Editing a minibinder against ribosomal protein bS6

The starting design is a 64-residue minibinder that lays one strand and one helix against bS6, a protein of the small ribosomal subunit, here from a Patescibacteria bacterium. All structures and outcomes below are computed rather than measured, and real binding may differ.

Target sequence: MDTVQRNYELTYILPGSLTDSEVAQLKTQVEQILKKFSAQVLKNEDWGRRPLAYTIVHEGKKQNDGVYTHVVFALEPSKAPALEREVYLSNVVMRHLLVVAEEVEEEVTPEA

Starting design: QIIRIKVLAPVGGLEYSDELVADVYNIKAEEEGLEAVIIDKGFFFDEEYDNYYYVYIIEYREPQ

Co-folded model of the target and the binder:
């Protein structure tokens, strides 16, 4: 059990055309990926439905809005590339951004 | 006000993540009444964990 963990932030976007039930199911799939890599979720925040800057066609449907989710989790750093790759290859989300959680002088406020 | 963030490099190193970074950090900036502007981008290799990152330098500025 010799693990060194660091905090990461995953922000991901689901298609805004999805129903609440479909959103919940896709969020569950993202959570299953996190559990697969033994990530410990520290915070999970819904940033809500927001307009996209561009219309994105996702799986044959035009998307004008996205549902943004922001997750903070602890993970062994050696697993971070594989986790990111799994999210990418799964095609569960439209977009995702994986950031190392800031620890330095000026912080980005993680929540409102 | 300037912050530095480290984004884990996605598959293939494609540049479309710049738009996403700006989008995400403008959402964060709006919560504090600010705007976020990407003013520089770099590359960082974390030799501790053999991980590659894009490093974004973001300026938060007053909208008024």
């Amino acid at each position: 059990m010799d693990t060194v963990q660091r905090n990461y932030e995953l922000t991901y976007i689901l298609p805004g055309s999805l129903t609440d039930s479909e959103v919940a199911q896709l969020k569950t799939q993202v959570e299953q990926i996190l559990k697969k890599f033994s990530a410990q979720v520290l915070k999970n925040e819904d940033w809500g439905r927001r307009p996209l800057a561009y219309t994105i066609v996702h799986e044959g449907k035009k998307q004008n809005d996205g549902v943004y989710t922001h997750v903070v989790f602890a993970l062994e750093p050696s697993k971070a590339p594989a986790l990111e790759r799994e999210v990418y290859l799964s095609n569960v989300v439209m977009r995702h951004l994986l950031v190392v959680a800031e620890e330095v002088e000026e912080e980005v406020t993680p929540e409102a | 006000q300037i912050i530095r963030i480290k984004v884990l490099a996605p598959v293939g190193g494609l540049e479309y993540s710049d738009e996403l970074v700006a989008d995400v950090y403008n959402i964060k900036a709006e919560e504090e009444g600010l705007e976020a502007v990407i003013i520089d981008k770099g590359f960082f290799f974390d030799e501790e964990y053999d991980n590659y990152y894009y490093v974004y330098i973001i300026e938060y500025r007053e909208p008024q």

The binder's first strand pairs with a target strand, making backbone hydrogen bonds from Lys6 to target Val100 and from Leu8 to target Leu98. Its helix crosses the target's sheet, where binder Val24 and Ile27 rest against target Trp47. Along that helix, Asp23 hydrogen-bonds to target Tyr68, while Lys28 and Glu30 form salt bridges with target Glu9 and Arg50, respectively. Each mutant is built from, and compared with, the current lead, meaning the best design so far.

What does p.Glu19Gln do in the binder's helix? Predicted binding is essentially unchanged, and the starting design remains the current lead. Glutamine lies against target Tyr54 just as glutamate does. The two have nearly the same shape, so this contact seems not to need a charge.

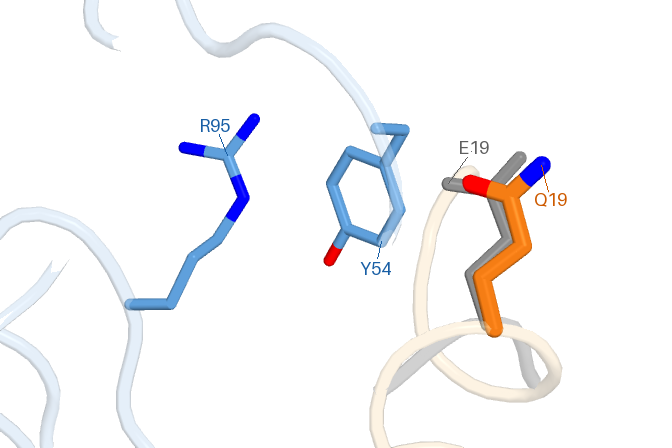
The p.Glu19Gln edit near target Tyr54 and Arg95, with the old side chain in gray, the new one in orange and target residues in blue. Each close-up shows one of several predicted models, with close polar atoms joined by dashes; the text goes by what most predictions agree on, which may be fewer bonds.

How do p.Lys28Gln and p.Glu32Met fare together? The modelled interaction stays about as strong, and neither is kept. Gln28 gives up the salt bridge to target Glu9 but still leans on target Trp47. Binder position 32 has no lasting contact with either side chain. The salt bridge may contribute little, as is common for charge pairs exposed to water.

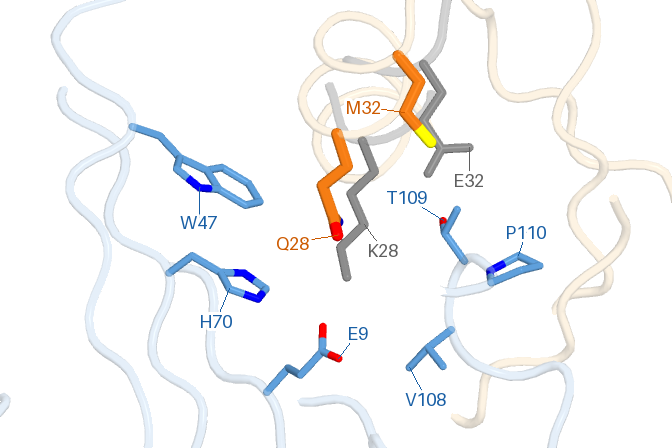
The p.Lys28Gln and p.Glu32Met edits, with target residues including Glu9, Trp47 and His70.

What follows from p.Ile3Lys, early in the first strand? This mutant is predicted to bind better and becomes the current lead. Neither isoleucine nor lysine holds a contact with the target, yet the pose shifts. Binder Leu8 takes over the backbone hydrogen bond to target Val100 from Lys6, and binder Val7 moves from target Leu97 to Val99. The strands thus pair in a new register, which may fit better, although the contacts do not explain why this edit brings it about.

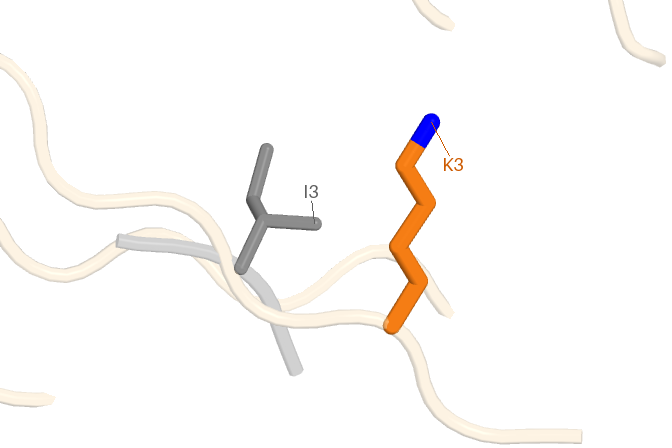
The p.Ile3Lys edit, with the old binder overlaid on the new pose and no target residue near enough to draw.

What happens when the helix takes p.Asp23Val and p.Glu30Asp? The mutant is expected to be a much weaker binder and is dropped. Binder Asp23 touches target Ala53, Tyr54 and Tyr68, hydrogen-bonding to the last. Valine has no side-chain oxygen for that bond and only rests against Tyr68. Asp30, a carbon shorter than glutamate, no longer pairs with target Arg50. Both polar links probably matter, but their shares cannot be separated.

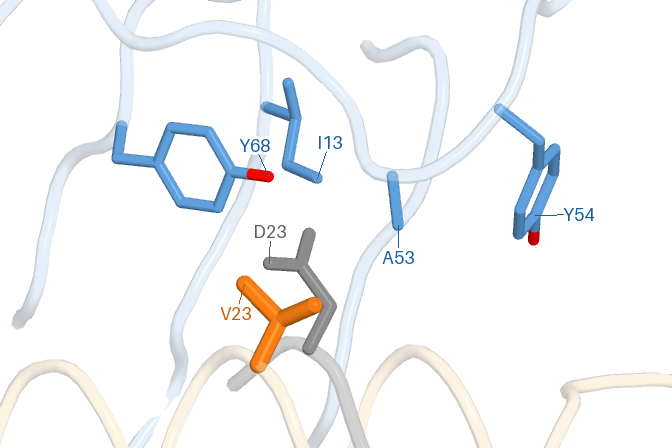
The p.Asp23Val edit beside target Ile13, Ala53, Tyr54 and Tyr68.

What is the effect of p.Gly12Asn, in the loop after the first strand? It is expected to reduce affinity, so glycine stays. Gly12 only grazes target Pro81, Glu84 and Arg85, whereas asparagine hydrogen-bonds to Glu84 and the Pro81 backbone. However, binder Gly13 loses its backbone bond to Glu84, and binder Pro10 leaves target Tyr8 and Ala80. The new bonds seem to come at the cost of the loop's fit, perhaps because it needs glycine's backbone freedom.

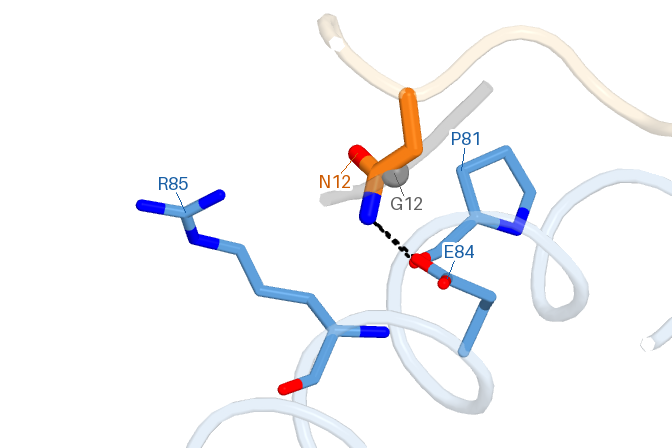
The p.Gly12Asn edit with target Pro81, Glu84 and Arg85.

How does the end of the first strand respond to p.Pro10Ser? The edit is computed to be roughly neutral and is not adopted. Proline nestles among target Tyr8, Ala80 and Leu98. Serine keeps only Leu98, but adds a backbone hydrogen bond to it, and unlike proline it has an amide hydrogen to offer. Binder Tyr53 also gains a hydrogen bond to target Tyr8. These gains plausibly offset the lost packing.

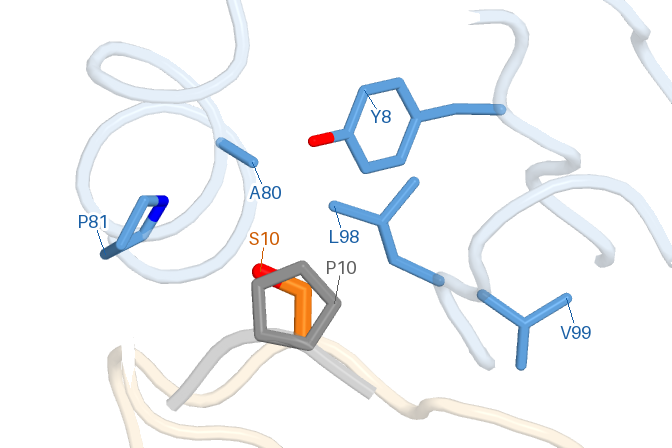
The p.Pro10Ser edit among target Tyr8, Ala80, Pro81, Leu98 and Val99.

And p.Val11Pro, one position along? The modelled interaction gets weaker, and the current lead stands. Either side chain merely brushes target Pro81, but in the mutant binder Pro10 loses target Tyr8 and Ala80. Consecutive prolines restrict the backbone, which may keep the loop from settling against the target.

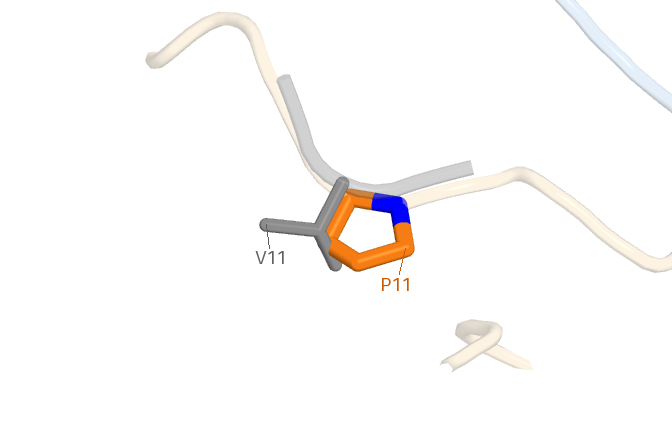
The p.Val11Pro edit, with no target residue close enough to appear.

What comes of placing aromatic rings in the paired strand, with p.Val7Trp and p.Leu8Tyr? This mutant is predicted to bind far worse and is set aside. Tyr8 in the binder keeps leucine's backbone bond and contact with target Val100. Trp7, though, leaves target Val99 for Glu9 and Glu102, and binder Pro10 loses target Tyr8. Trading a compact nonpolar contact for a bulky ring among acids is a plausible cause, but neither edit is tested alone.

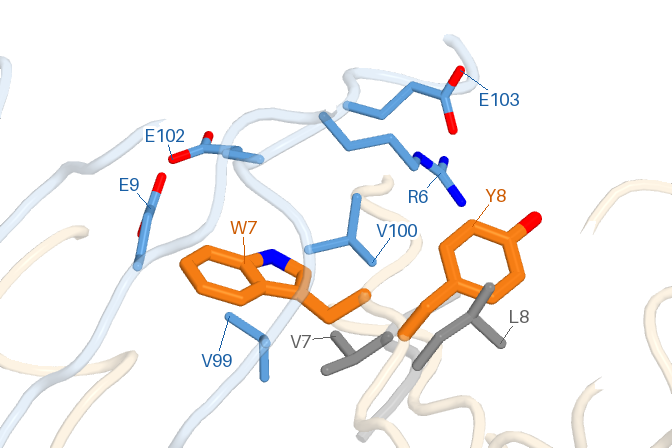
The p.Leu8Tyr and p.Val7Trp edits, with target residues including Glu9, Val99, Val100 and Glu102.

Where do p.Pro10Val and p.Val24Ile take the design? The pair is computed to be unfavorable and is not kept. Binder Ile24 meets the same target residues as valine: Thr11, Trp47 and Leu97. Binder Val10 instead abandons proline's partners for target Leu97 and Val99. The register slips, with binder Ala9 replacing Leu8 opposite target Val100 and binder Val7 losing Val99. This points toward position 10, where strand-favoring valine may encourage a different pairing.

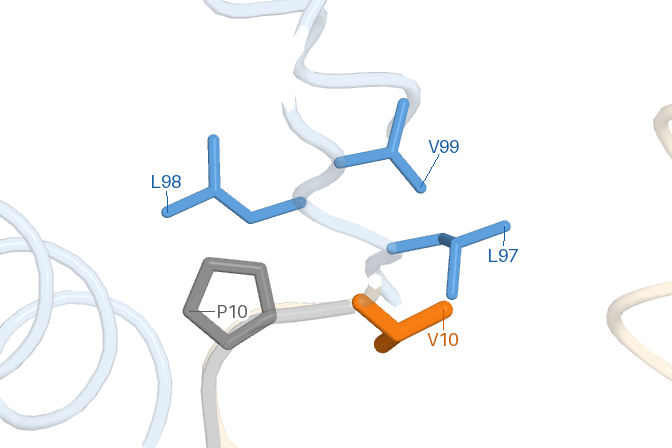
The p.Pro10Val edit by target Leu97, Leu98 and Val99, with the old binder superimposed on the new pose.

What does a charge in the loop, p.Leu14Glu, do? Expected affinity hardly moves, so leucine is retained. Both side chains lie against target Tyr88. Glutamate's carbon stem can presumably cover part of the ring while its charged tip stays in water.

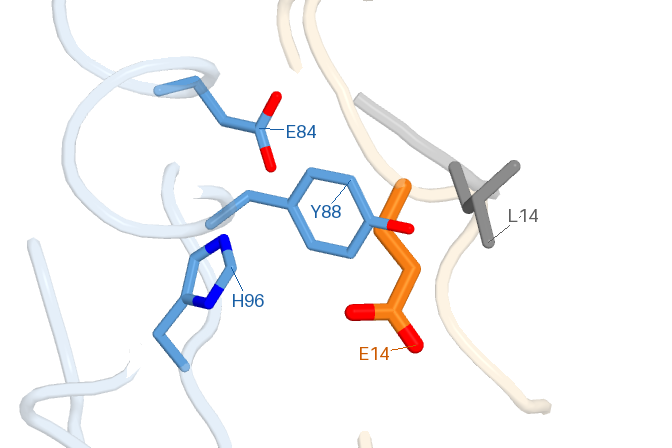
The p.Leu14Glu edit near target Glu84, Tyr88 and His96.

How does the binder take p.Ala9Asp with p.Tyr16Asn? It is expected to be a weaker binder, and both edits are discarded. Binder Tyr16 lies against target Glu84, His96 and Leu97 and hydrogen-bonds to Glu84 and the Leu98 backbone. The shorter asparagine holds none of these contacts. Binder position 9 goes from skimming target Leu98 and Val99 to skimming Glu84, now with a like charge. The pose shifts, and binder Gly13 loses its bond to Glu84. Removing tyrosine looks the likelier cause, though repulsion may contribute.

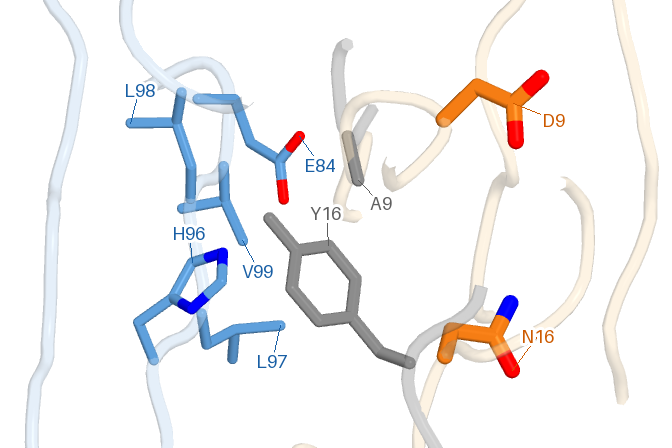
The p.Tyr16Asn and p.Ala9Asp edits with target Glu84, His96, Leu97, Leu98 and Val99.

What about p.Ile5Arg and p.Val7Leu in the first strand? The mutant is predicted to bind about as well as the current lead, which stays. Arg5 exchanges isoleucine's contact with target Glu102 for a salt bridge to target Glu9, while Leu7 has only a glancing contact with target Val99. Binder Tyr25 also gains a hydrogen bond to Glu9, and binder Asp46 a salt bridge to target Arg6. The polar gains may simply balance the looser packing.

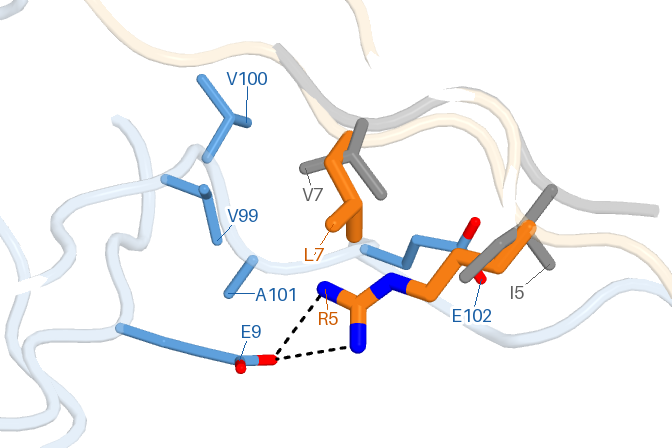
The p.Ile5Arg and p.Val7Leu edits, with target residues including Glu9, Val99 and Glu102.

What results from p.Leu8Asp together with p.Gly13Ala? The combination is expected to enhance affinity, and both edits join Lys3 in the current lead. Binder Asp8 preserves the backbone bond and contact with target Val100, suggesting that the main chain does much of the work there. Binder Ala13 keeps glycine's backbone bond to target Glu84 and adds contacts with Arg85 and Tyr88. A methyl group filling space against this target helix is an appealing explanation, but no mutant separates the edits.

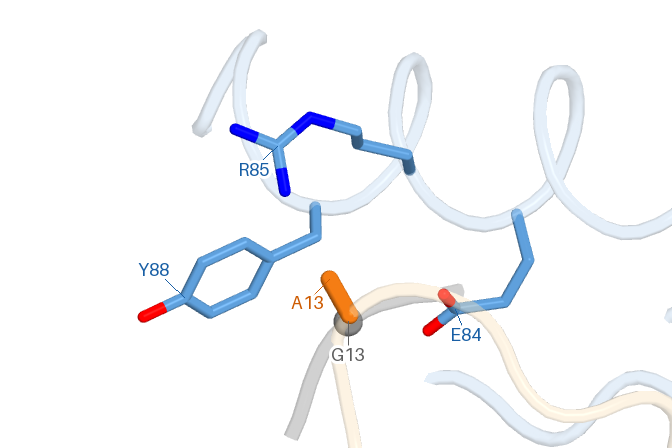
The p.Gly13Ala edit beside target Glu84, Arg85 and Tyr88.

What does p.Tyr56Phe change in the third strand? The modelled interaction is much the same, and tyrosine stays. Neither ring makes a persistent contact with the target, so the hydroxyl appears to have no role at the interface.

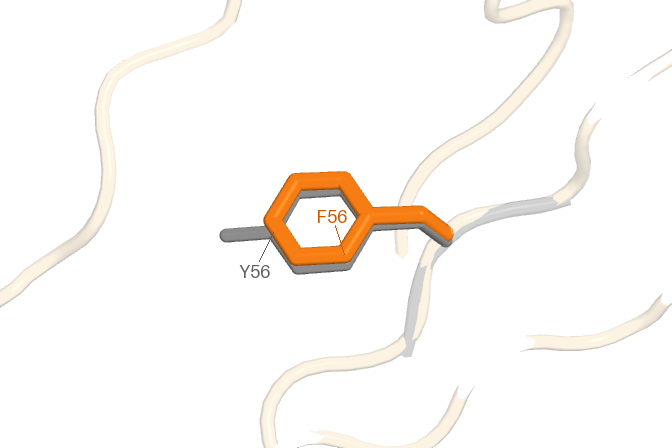
The p.Tyr56Phe edit, with no target residue within drawing range.

How do p.Val7Thr and p.Glu30Pro play out? They are computed to be strongly unfavorable and are not carried forward. Binder Thr7, shaped like valine, still meets target Val99, albeit with a more polar surface. Binder Pro30 loses the salt bridge to target Arg50, and proline also tends to disrupt helices. Both mutants lacking this bridge show large predicted losses, which implicates Glu30, although each carries another edit.

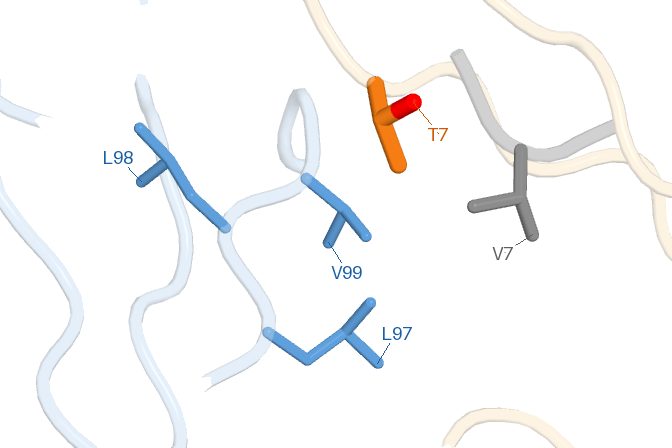
The p.Val7Thr edit near target Leu97, Leu98 and Val99, with the old binder laid over the new pose.

What happens with the reversion p.Lys3Ile alongside p.Val24Ile? Predicted affinity stays about level, so the current lead is retained. Binder Ile3 makes only faint contact with target Glu106, and the strand register holds, so lysine seems unnecessary for it in this background. Binder Ile24 again meets target Thr11, Trp47 and Leu97. Its apparent tolerance here supports the idea that Val10 causes the earlier predicted loss.

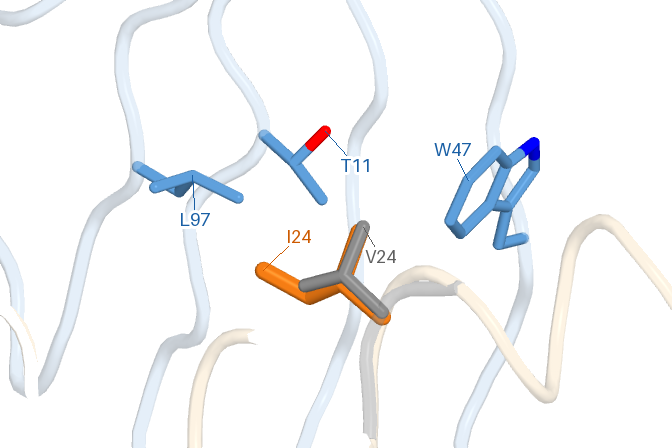
The p.Val24Ile edit with target Thr11, Trp47 and Leu97.

What is the outcome of p.Ile27Val with p.Asp46Asn? The mutant is predicted to bind worse, and neither edit is kept. Binder Val27 still touches target Trp47, Arg50 and Tyr68, but has less bulk to fill the space between them. Binder Asn46 loses aspartate's charge and its slight contact with target Arg6, and binder Asn51 comes away from target Pro77 and Pro81. Either looser packing or weaker attraction could be responsible.

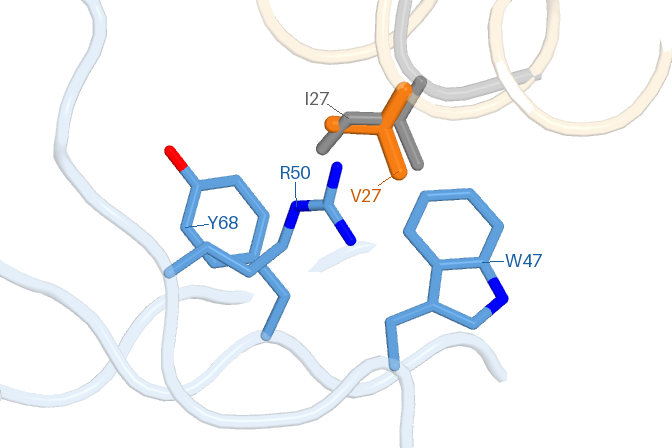
The p.Ile27Val edit among target Trp47, Arg50 and Tyr68.

The best design overall carries p.Ile3Lys, p.Leu8Asp and p.Gly13Ala. It is predicted to bind far better than the starting design, and its interface is modelled with confidence.

Final design: QIKRIKVDAPVGALEYSDELVADVYNIKAEEEGLEAVIIDKGFFFDEEYDNYYYVYIIEYREPQ

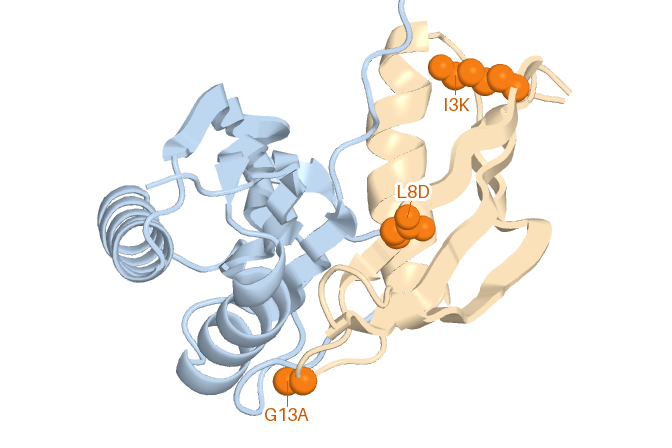
The whole final complex, with the target in pale blue, the binder in pale orange and side chains that differ from the start as orange spheres.

For this target, the predictions favor a paired strand, a close-fitting loop and a helix across the sheet. In the strand, they favor binder position 8 bonded through its backbone to target Val100, a compact side chain such as valine at 7 against target Val99, and proline or serine at 10. In the loop, they favor glycine at 12, alanine at 13 against target Arg85 and Tyr88, and tyrosine at 16 reaching target His96, Leu97 and Leu98.

In the helix, the favored pattern is valine or isoleucine at 24 and isoleucine at 27 over target Trp47, flanked by Asp23 bonding to target Tyr68 and Glu30 pairing with target Arg50. Binder positions 14, 19, 28, 32 and 56 tolerate the substitutions tried. The predictions disfavor aromatic bulk at 7 and 8 together, valine at 10, proline at 11, asparagine at 12, and shortening the side chains at 16, 27 or 30. Much of this rests on paired edits, so the role of any one position remains an inference.